# Reading mutations in a minibinder against a Pseudomonas DUF3077 protein

The target, a DUF3077 domain-containing protein from Pseudomonas: MNERVQVNTAGDATFSNHNSSNLPFFRVCPGISGEEALEQASILMNCVNTLTQLASVGDSNNALAWAAHYLGEQAKALVDDVTAGIQIAESRQA

The starting 82-residue minibinder: DIVKIIEKLIKKFSKKGKGNWKYLDRDVLLDQMEDLIEIIEVIDKLLEESKDGIDDAIRKLLKKILKNAEETLESLMEMIKQ

Predicted starting complex, target first:
Amino acid sequence: MNERVQVNTAGDATFSNHNSSNLPFFRVCPGISGEEALEQASILMNCVNTLTQLASVGDSNNALAWAAHYLGEQAKALVDDVTAGIQIAESRQA
Amino acid sequence: DIVKIIEKLIKKFSKKGKGNWKYLDRDVLLDQMEDLIEIIEVIDKLLEESKDGIDDAIRKLLKKILKNAEETLESLMEMIKQ
């Protein structure tokens, strides 16, 4: 019975396509502990939540909204890459 | 679905503005909501499907992220209604 599954980032998730070619500026690096990657995603989502609330009170130059968007992209990429890492770990258990 | 509804609401409210930052409000908010929805859907699926293959620490973190994403999405929806 396999009770402990080691999950790492897959290195597949890319993000930040803010250019005319619609190409990603960034990629999640592979081999990071899934727990550490999700802890970072949780921290980033807390920042996104706070920035979103601040932007709702006033954000005349959109800096808060863009910051929340950029950090949210990072959180999404981390979740996506750990998801891919889980699929890899599950395939090795089969 | 929810993304399409949010798109329509943003379109109705964001018609005028000057400078790139004002025009980006609608696009930025839409992109944020889309990311949050996708995070929610991925995490919901993982928690439902991976009951035996995921460490408790990872499951706890996924639930924390899920709750935060849902709360953030609600805040964005409220901002658009104003």

The binder lays its second and third helices against a largely helical site. Helix 2 runs past target H69, K76 and T83, while helix 3 follows target L38, M45, N49 and T52. All structures here are computed, and the binding outcomes are judged from those models rather than measured. Each design is built on and compared with the incumbent, the best design so far.

## Design 1

Should D55A, I58Q, L61F and L62R together be avoided?

Yes, predicted binding drops sharply. Binder I58, L61 and L62 all pack on target L38, and D55 lies near the like charge of target E35. The mutant has no reliable pose. Putting polar side chains around L38 plausibly costs more than removing the repulsion gains.

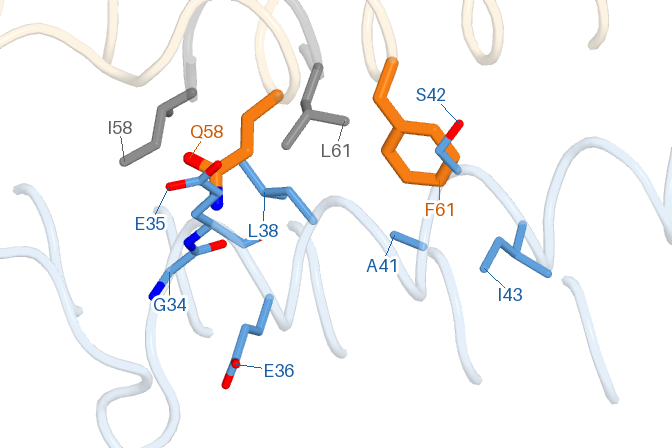
L61F and I58Q, laid onto the earlier pose near target E35, L38 and S42, with old side chains gray, new ones orange and target residues blue. Throughout, dashed lines are the polar contacts of just the one model drawn; the text goes by what most predictions agree on, which may be fewer bonds.

## Design 2

Is binding increased, decreased or unchanged by I65M with T72Q?

Greatly decreased, in the prediction. In helix 3, I65 sits among target L38, A41, S42 and V79, while T72 packs on target V48, N49 and T52 and hydrogen-bonds to N49. Both replacements are longer and more flexible, which may spoil a close fit; no dependable pose emerges.

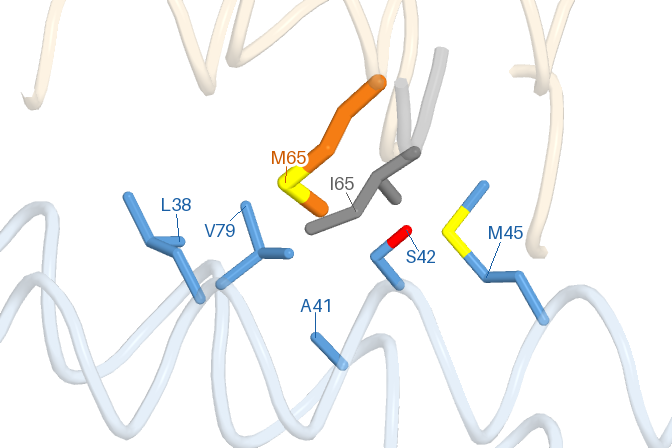
I65M beside target L38, A41, S42, M45 and V79.

## Design 3

How would you summarise the binding consequence of W21Y with I65F?

Predicted binding is much reduced, and the model cannot place the binder with confidence. Binder W21 only grazes target N62, so suspicion falls on position 65, where a rigid ring may not fit the space isoleucine fills.

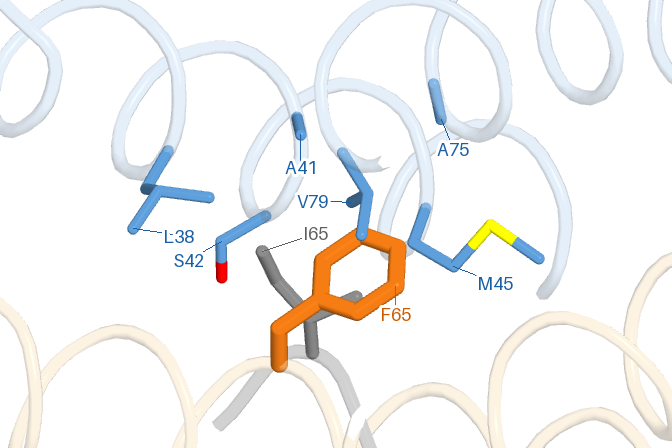
I65F among target L38, A41, M45, A75 and V79.

## Design 4

Tighter or looser binding after K22R and E71Q?

Tighter, by prediction, so this becomes the incumbent. Binder K22 brushes target N62, whereas R22 makes no lasting contact. Position 71 in helix 3 loses its charge but skims target N49 either way. These contacts do not explain the gain.

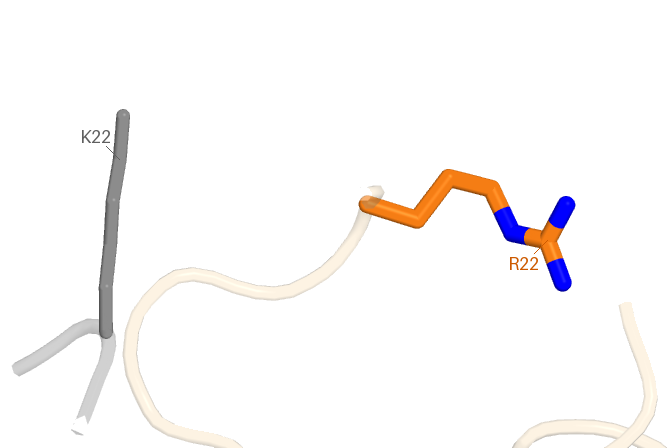
K22R, with the old binder laid onto the new pose and no target residue close enough to draw.

## Design 5

Should D55L with L76Y be avoided?

Yes, modelled binding falls. In the binder's loop, L55 removes the repulsion with target E35 and packs on target R4. Y76 keeps leucine's contact with target T52 and adds a hydrogen bond. However, binder T72 loses target V48 and binder M79 loses target A55, so the local gains may come at the neighbours' expense.

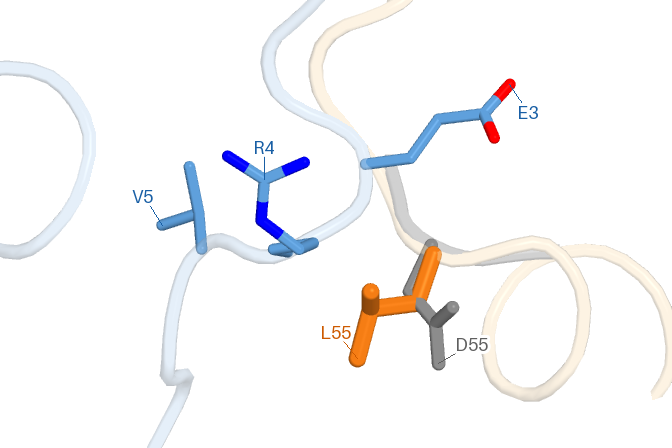
D55L near target E3, R4 and V5.

## Design 6

How would you classify the effect of Q32D and D55S on binding?

Increased, as computed, and both mutations carry forward. In helix 2, Q32 packs on target A68 and H69; D32 keeps the H69 contact and hydrogen-bonds to it, a natural pairing of carboxylate and histidine. S55 barely meets target E35 and no longer repels it. Binder I65 also gains target M45, though a few other contacts lapse. Either mutation could be responsible.

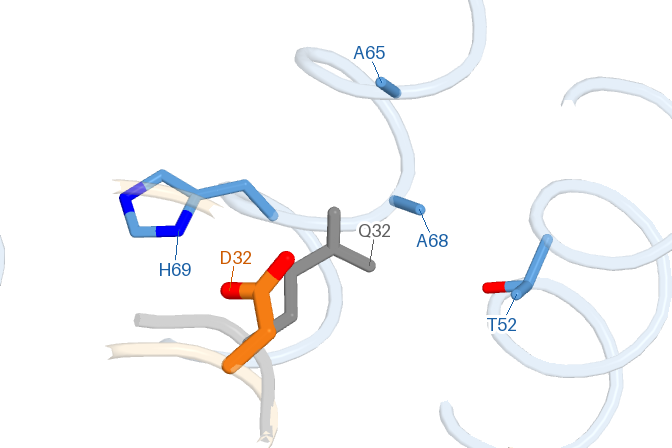
Q32D beside target T52, A65, A68 and H69.

## Design 7

In brief, what do V28S and M79K do to binding?

They greatly reduce it in the model. Binder V28 rests on target W66 and H69, and the small, polar serine holds neither. At the far end of helix 3, K79 still packs on target S56 as methionine does. Lost cover for the aromatic rings is a likely cause, though the new charge may contribute.

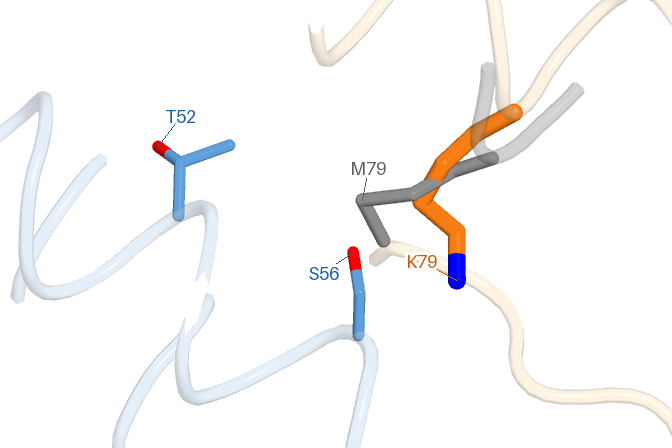
M79K near target T52 and S56.

## Design 8

Do D25L and V28L make binding tighter or looser?

Neither, really: predicted binding is about the same, and the incumbent stays. In helix 2, L25 packs on target N62, which aspartate only brushes. L28 keeps valine's contacts with target W66 and H69 and adds target A65. Binder N68 loses its hydrogen bond to target N49, perhaps offsetting the extra packing.

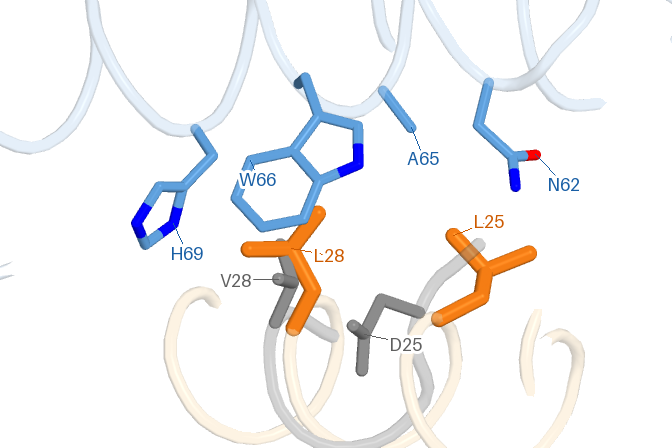
V28L and D25L beside target N62, A65, W66 and H69.

## Design 9

Should L36F, L46I, A57V and M79T together be avoided?

Yes, computed binding is far weaker. Binder I46 keeps target T83 and I86, V57 keeps target E35, and F36 adds target V48 to its contact with M45. The shorter T79 loosens its hold on target S56. Binder I65 and N68 both lose target M45, hinting that the bulky F36 disturbs the central packing.

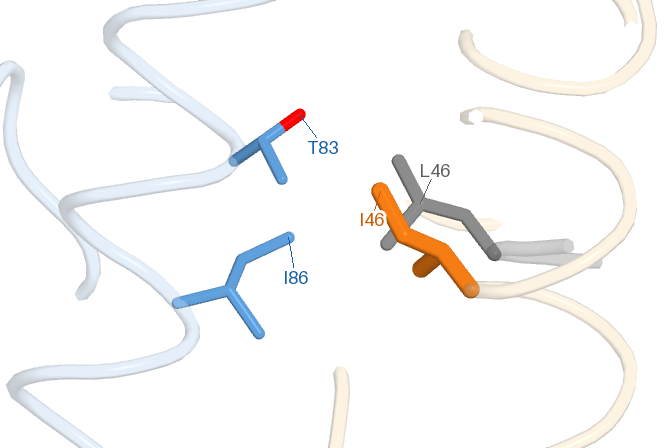
L46I against target T83 and I86.

## Design 10

Is binding increased, decreased or unchanged with D32N, V42I, I58L and I65L?

Steeply decreased, the model predicts. Binder N32 retains the hydrogen bond to target H69, and L58 gains target V7 and I86. But I42 slackens valine's contact with target T83, and L65 keeps only target A41 and S42, losing L38, M45 and V79. Shape seems to matter at 65, since leucine and isoleucine differ only in branching.

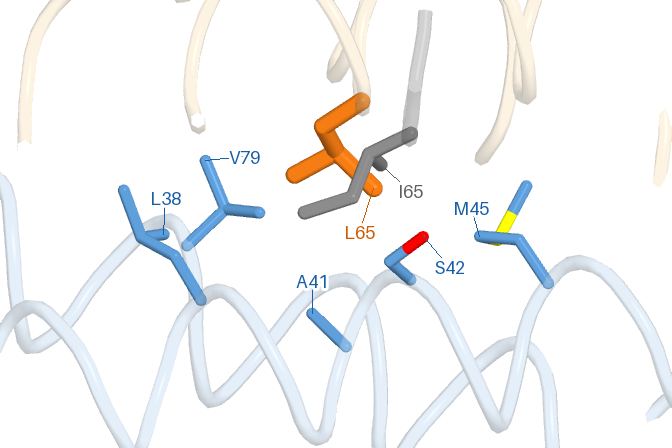
I65L among target L38, A41, S42, M45 and V79.

## Design 11

What is the binding consequence of D35N with N68D?

Predicted binding is essentially unaltered, so neither is kept. In helix 2, N35 packs on target K76 as aspartate does. In helix 3, D68 preserves asparagine's contacts and adds a hydrogen bond to target N46, while binder I65 loses target L38. These swaps between similarly shaped acid and amide appear tolerable together.

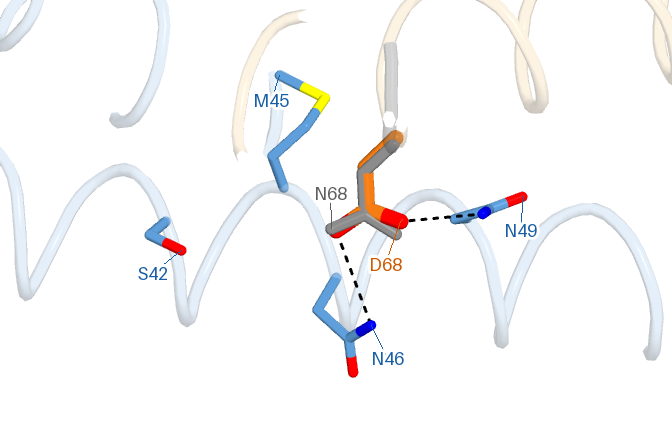
N68D beside target S42, M45, N46 and N49.

## Design 12

Tighter or looser after V42I and A69W?

Far looser, by prediction, with no trustworthy pose. Binder V42 packs on target T83, and binder A69, in helix 3, on target M45. Tryptophan probably overfills a space suited to a methyl group, although V42I also appears in design 10 and cannot be cleared.

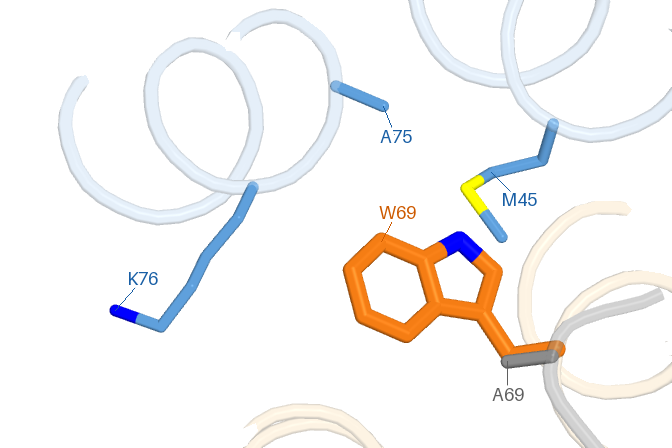
A69W near target M45, A75 and K76.

## Design 13

Should I65Y with Q71L be avoided?

Yes, expected binding falls steeply. Binder Y65 reaches target A75 but gives up L38 and S42. L71 packs on target N49 and cannot make the hydrogen bond that Q71 forms in the incumbent. Binder V42 and L46 both lose target T83, suggesting that the larger ring nudges helix 2 aside.

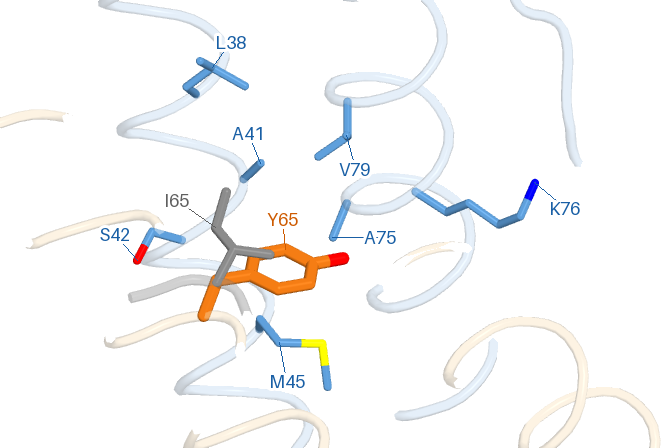
I65Y among target L38, A41, S42, M45, A75 and V79.

## Design 14

How would you classify the effect of I65H and A69F on binding?

Heavily decreased in the model, which finds no convincing pose. Binder I65 and A69 lie a helical turn apart, and both touch target M45. Two rings, one of them polar, would likely crowd this mostly hydrophobic patch.

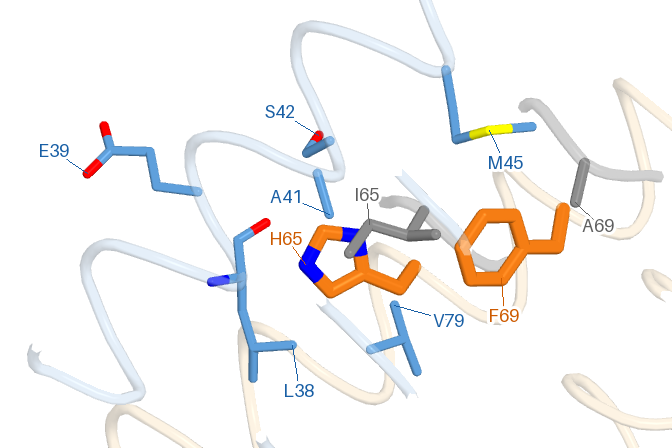
I65H and A69F near target L38, A41, S42, M45 and V79.

## Design 15

How would you sum up binding after D32A and N68T?

Reduced, according to the prediction. Binder A32 still touches target H69 but cannot hydrogen-bond to it; binder D35 takes over that bond and leaves target K76. T68 packs on target M45 and N49, losing asparagine's contact with N46 and its hydrogen bond to N49. Both positions may need more polar reach.

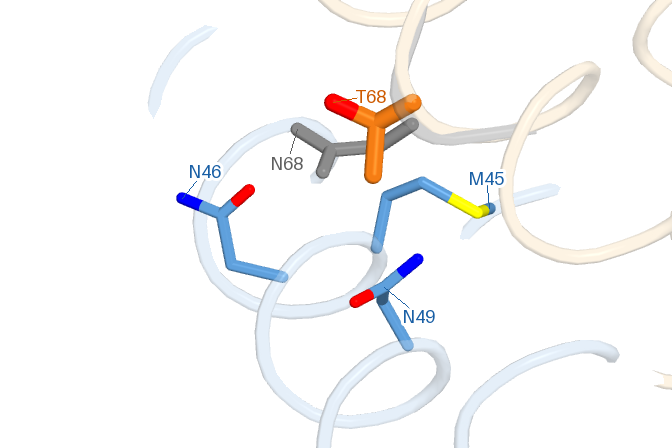
N68T beside target M45, N46 and N49.

## Design 16

Tighter or looser with I54L, L61F, I65E and L76Y?

Much looser, as modelled, and the pose shifts. Binder L54 lets go of target I86, and F61 trades target E35, L38 and E39 for S42. E65 hydrogen-bonds to target S42 but abandons isoleucine's hydrophobic partners, while Y76 stays on target T52. A charge at the centre plausibly drives the rearrangement.

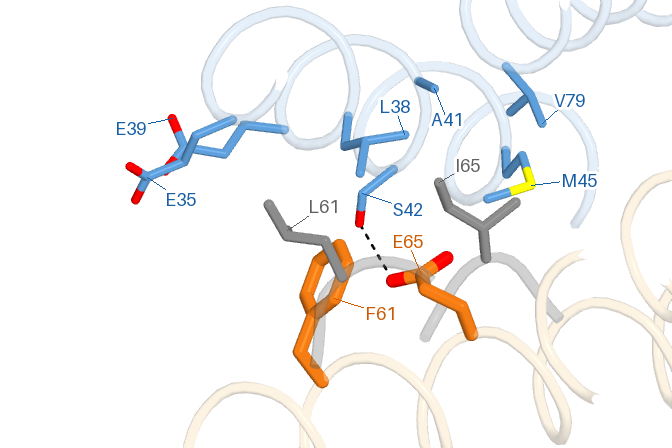
I65E and L61F near target E35, L38, S42, M45 and V79.

## Design 17

Should I2L, D52H, G53L and S75T together be avoided?

No, they boost predicted binding and give a new incumbent. Binder position 2 stays clear of the target, and H52, unlike aspartate, just reaches target N2. In the same loop, G53 barely meets target V5, whereas L53 packs on V5 and E90. In helix 3, T75 turns serine's glancing contact with target T52 into packing. Added surface at the edges probably helps, though no mutation is isolated.

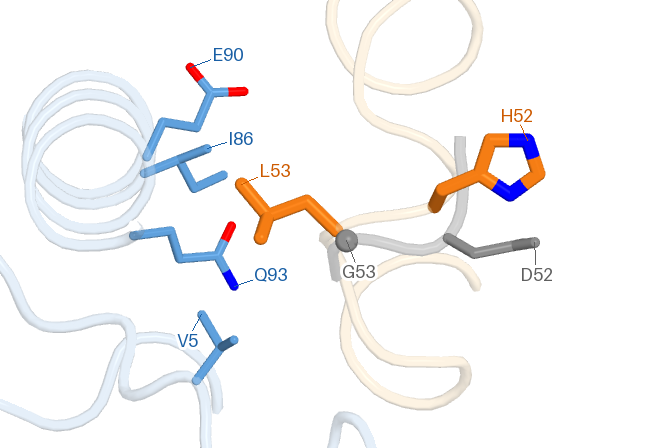
G53L and D52H near target V5, I86, E90 and Q93.

## What this target wants

Design 17 is the best overall, with a confidently modelled interface and far better predicted binding than the start. It carries I2L, K22R, Q32D, D52H, G53L, D55S, E71Q and S75T.

Its sequence: DLVKIIEKLIKKFSKKGKGNWRYLDRDVLLDDMEDLIEIIEVIDKLLEESKHLISDAIRKLLKKILKNAEQTLETLMEMIKQ

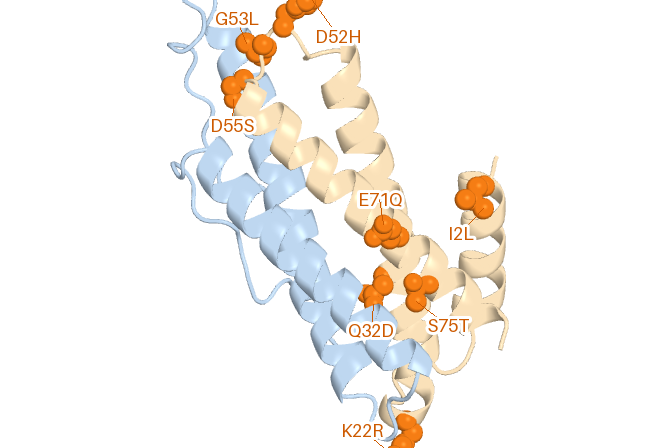
The final complex, with the target pale blue, the binder pale orange and side chains that differ from the start as orange spheres.

The predictions favor a closely fitted aliphatic core: binder I58, L61 and L62 on target L38, and binder I65 among target A41, S42, M45 and V79, with a small A69 beside it. Every design that replaces I65 fares far worse, though always with other mutations present.

Around the core, they favor valine or leucine at binder 28 against target W66 and H69, and binder V42, L46 and I54 along target T83 and I86. The preferred polar partners are binder D32 for target H69, binder E38 in a salt bridge with target K76, and binder N68 (or aspartate), Q71 and T72 for target N49. At the edges, the best model uses binder L53, T75 and M79 for packing, with a neutral S55 near target E35.

The models argue against rings at binder 36, 61, 65, 69 and 76, charges in the core, and trimming the hydrogen-bonding side chains at 32 and 68. Because every design changes several residues, these preferences remain inferences.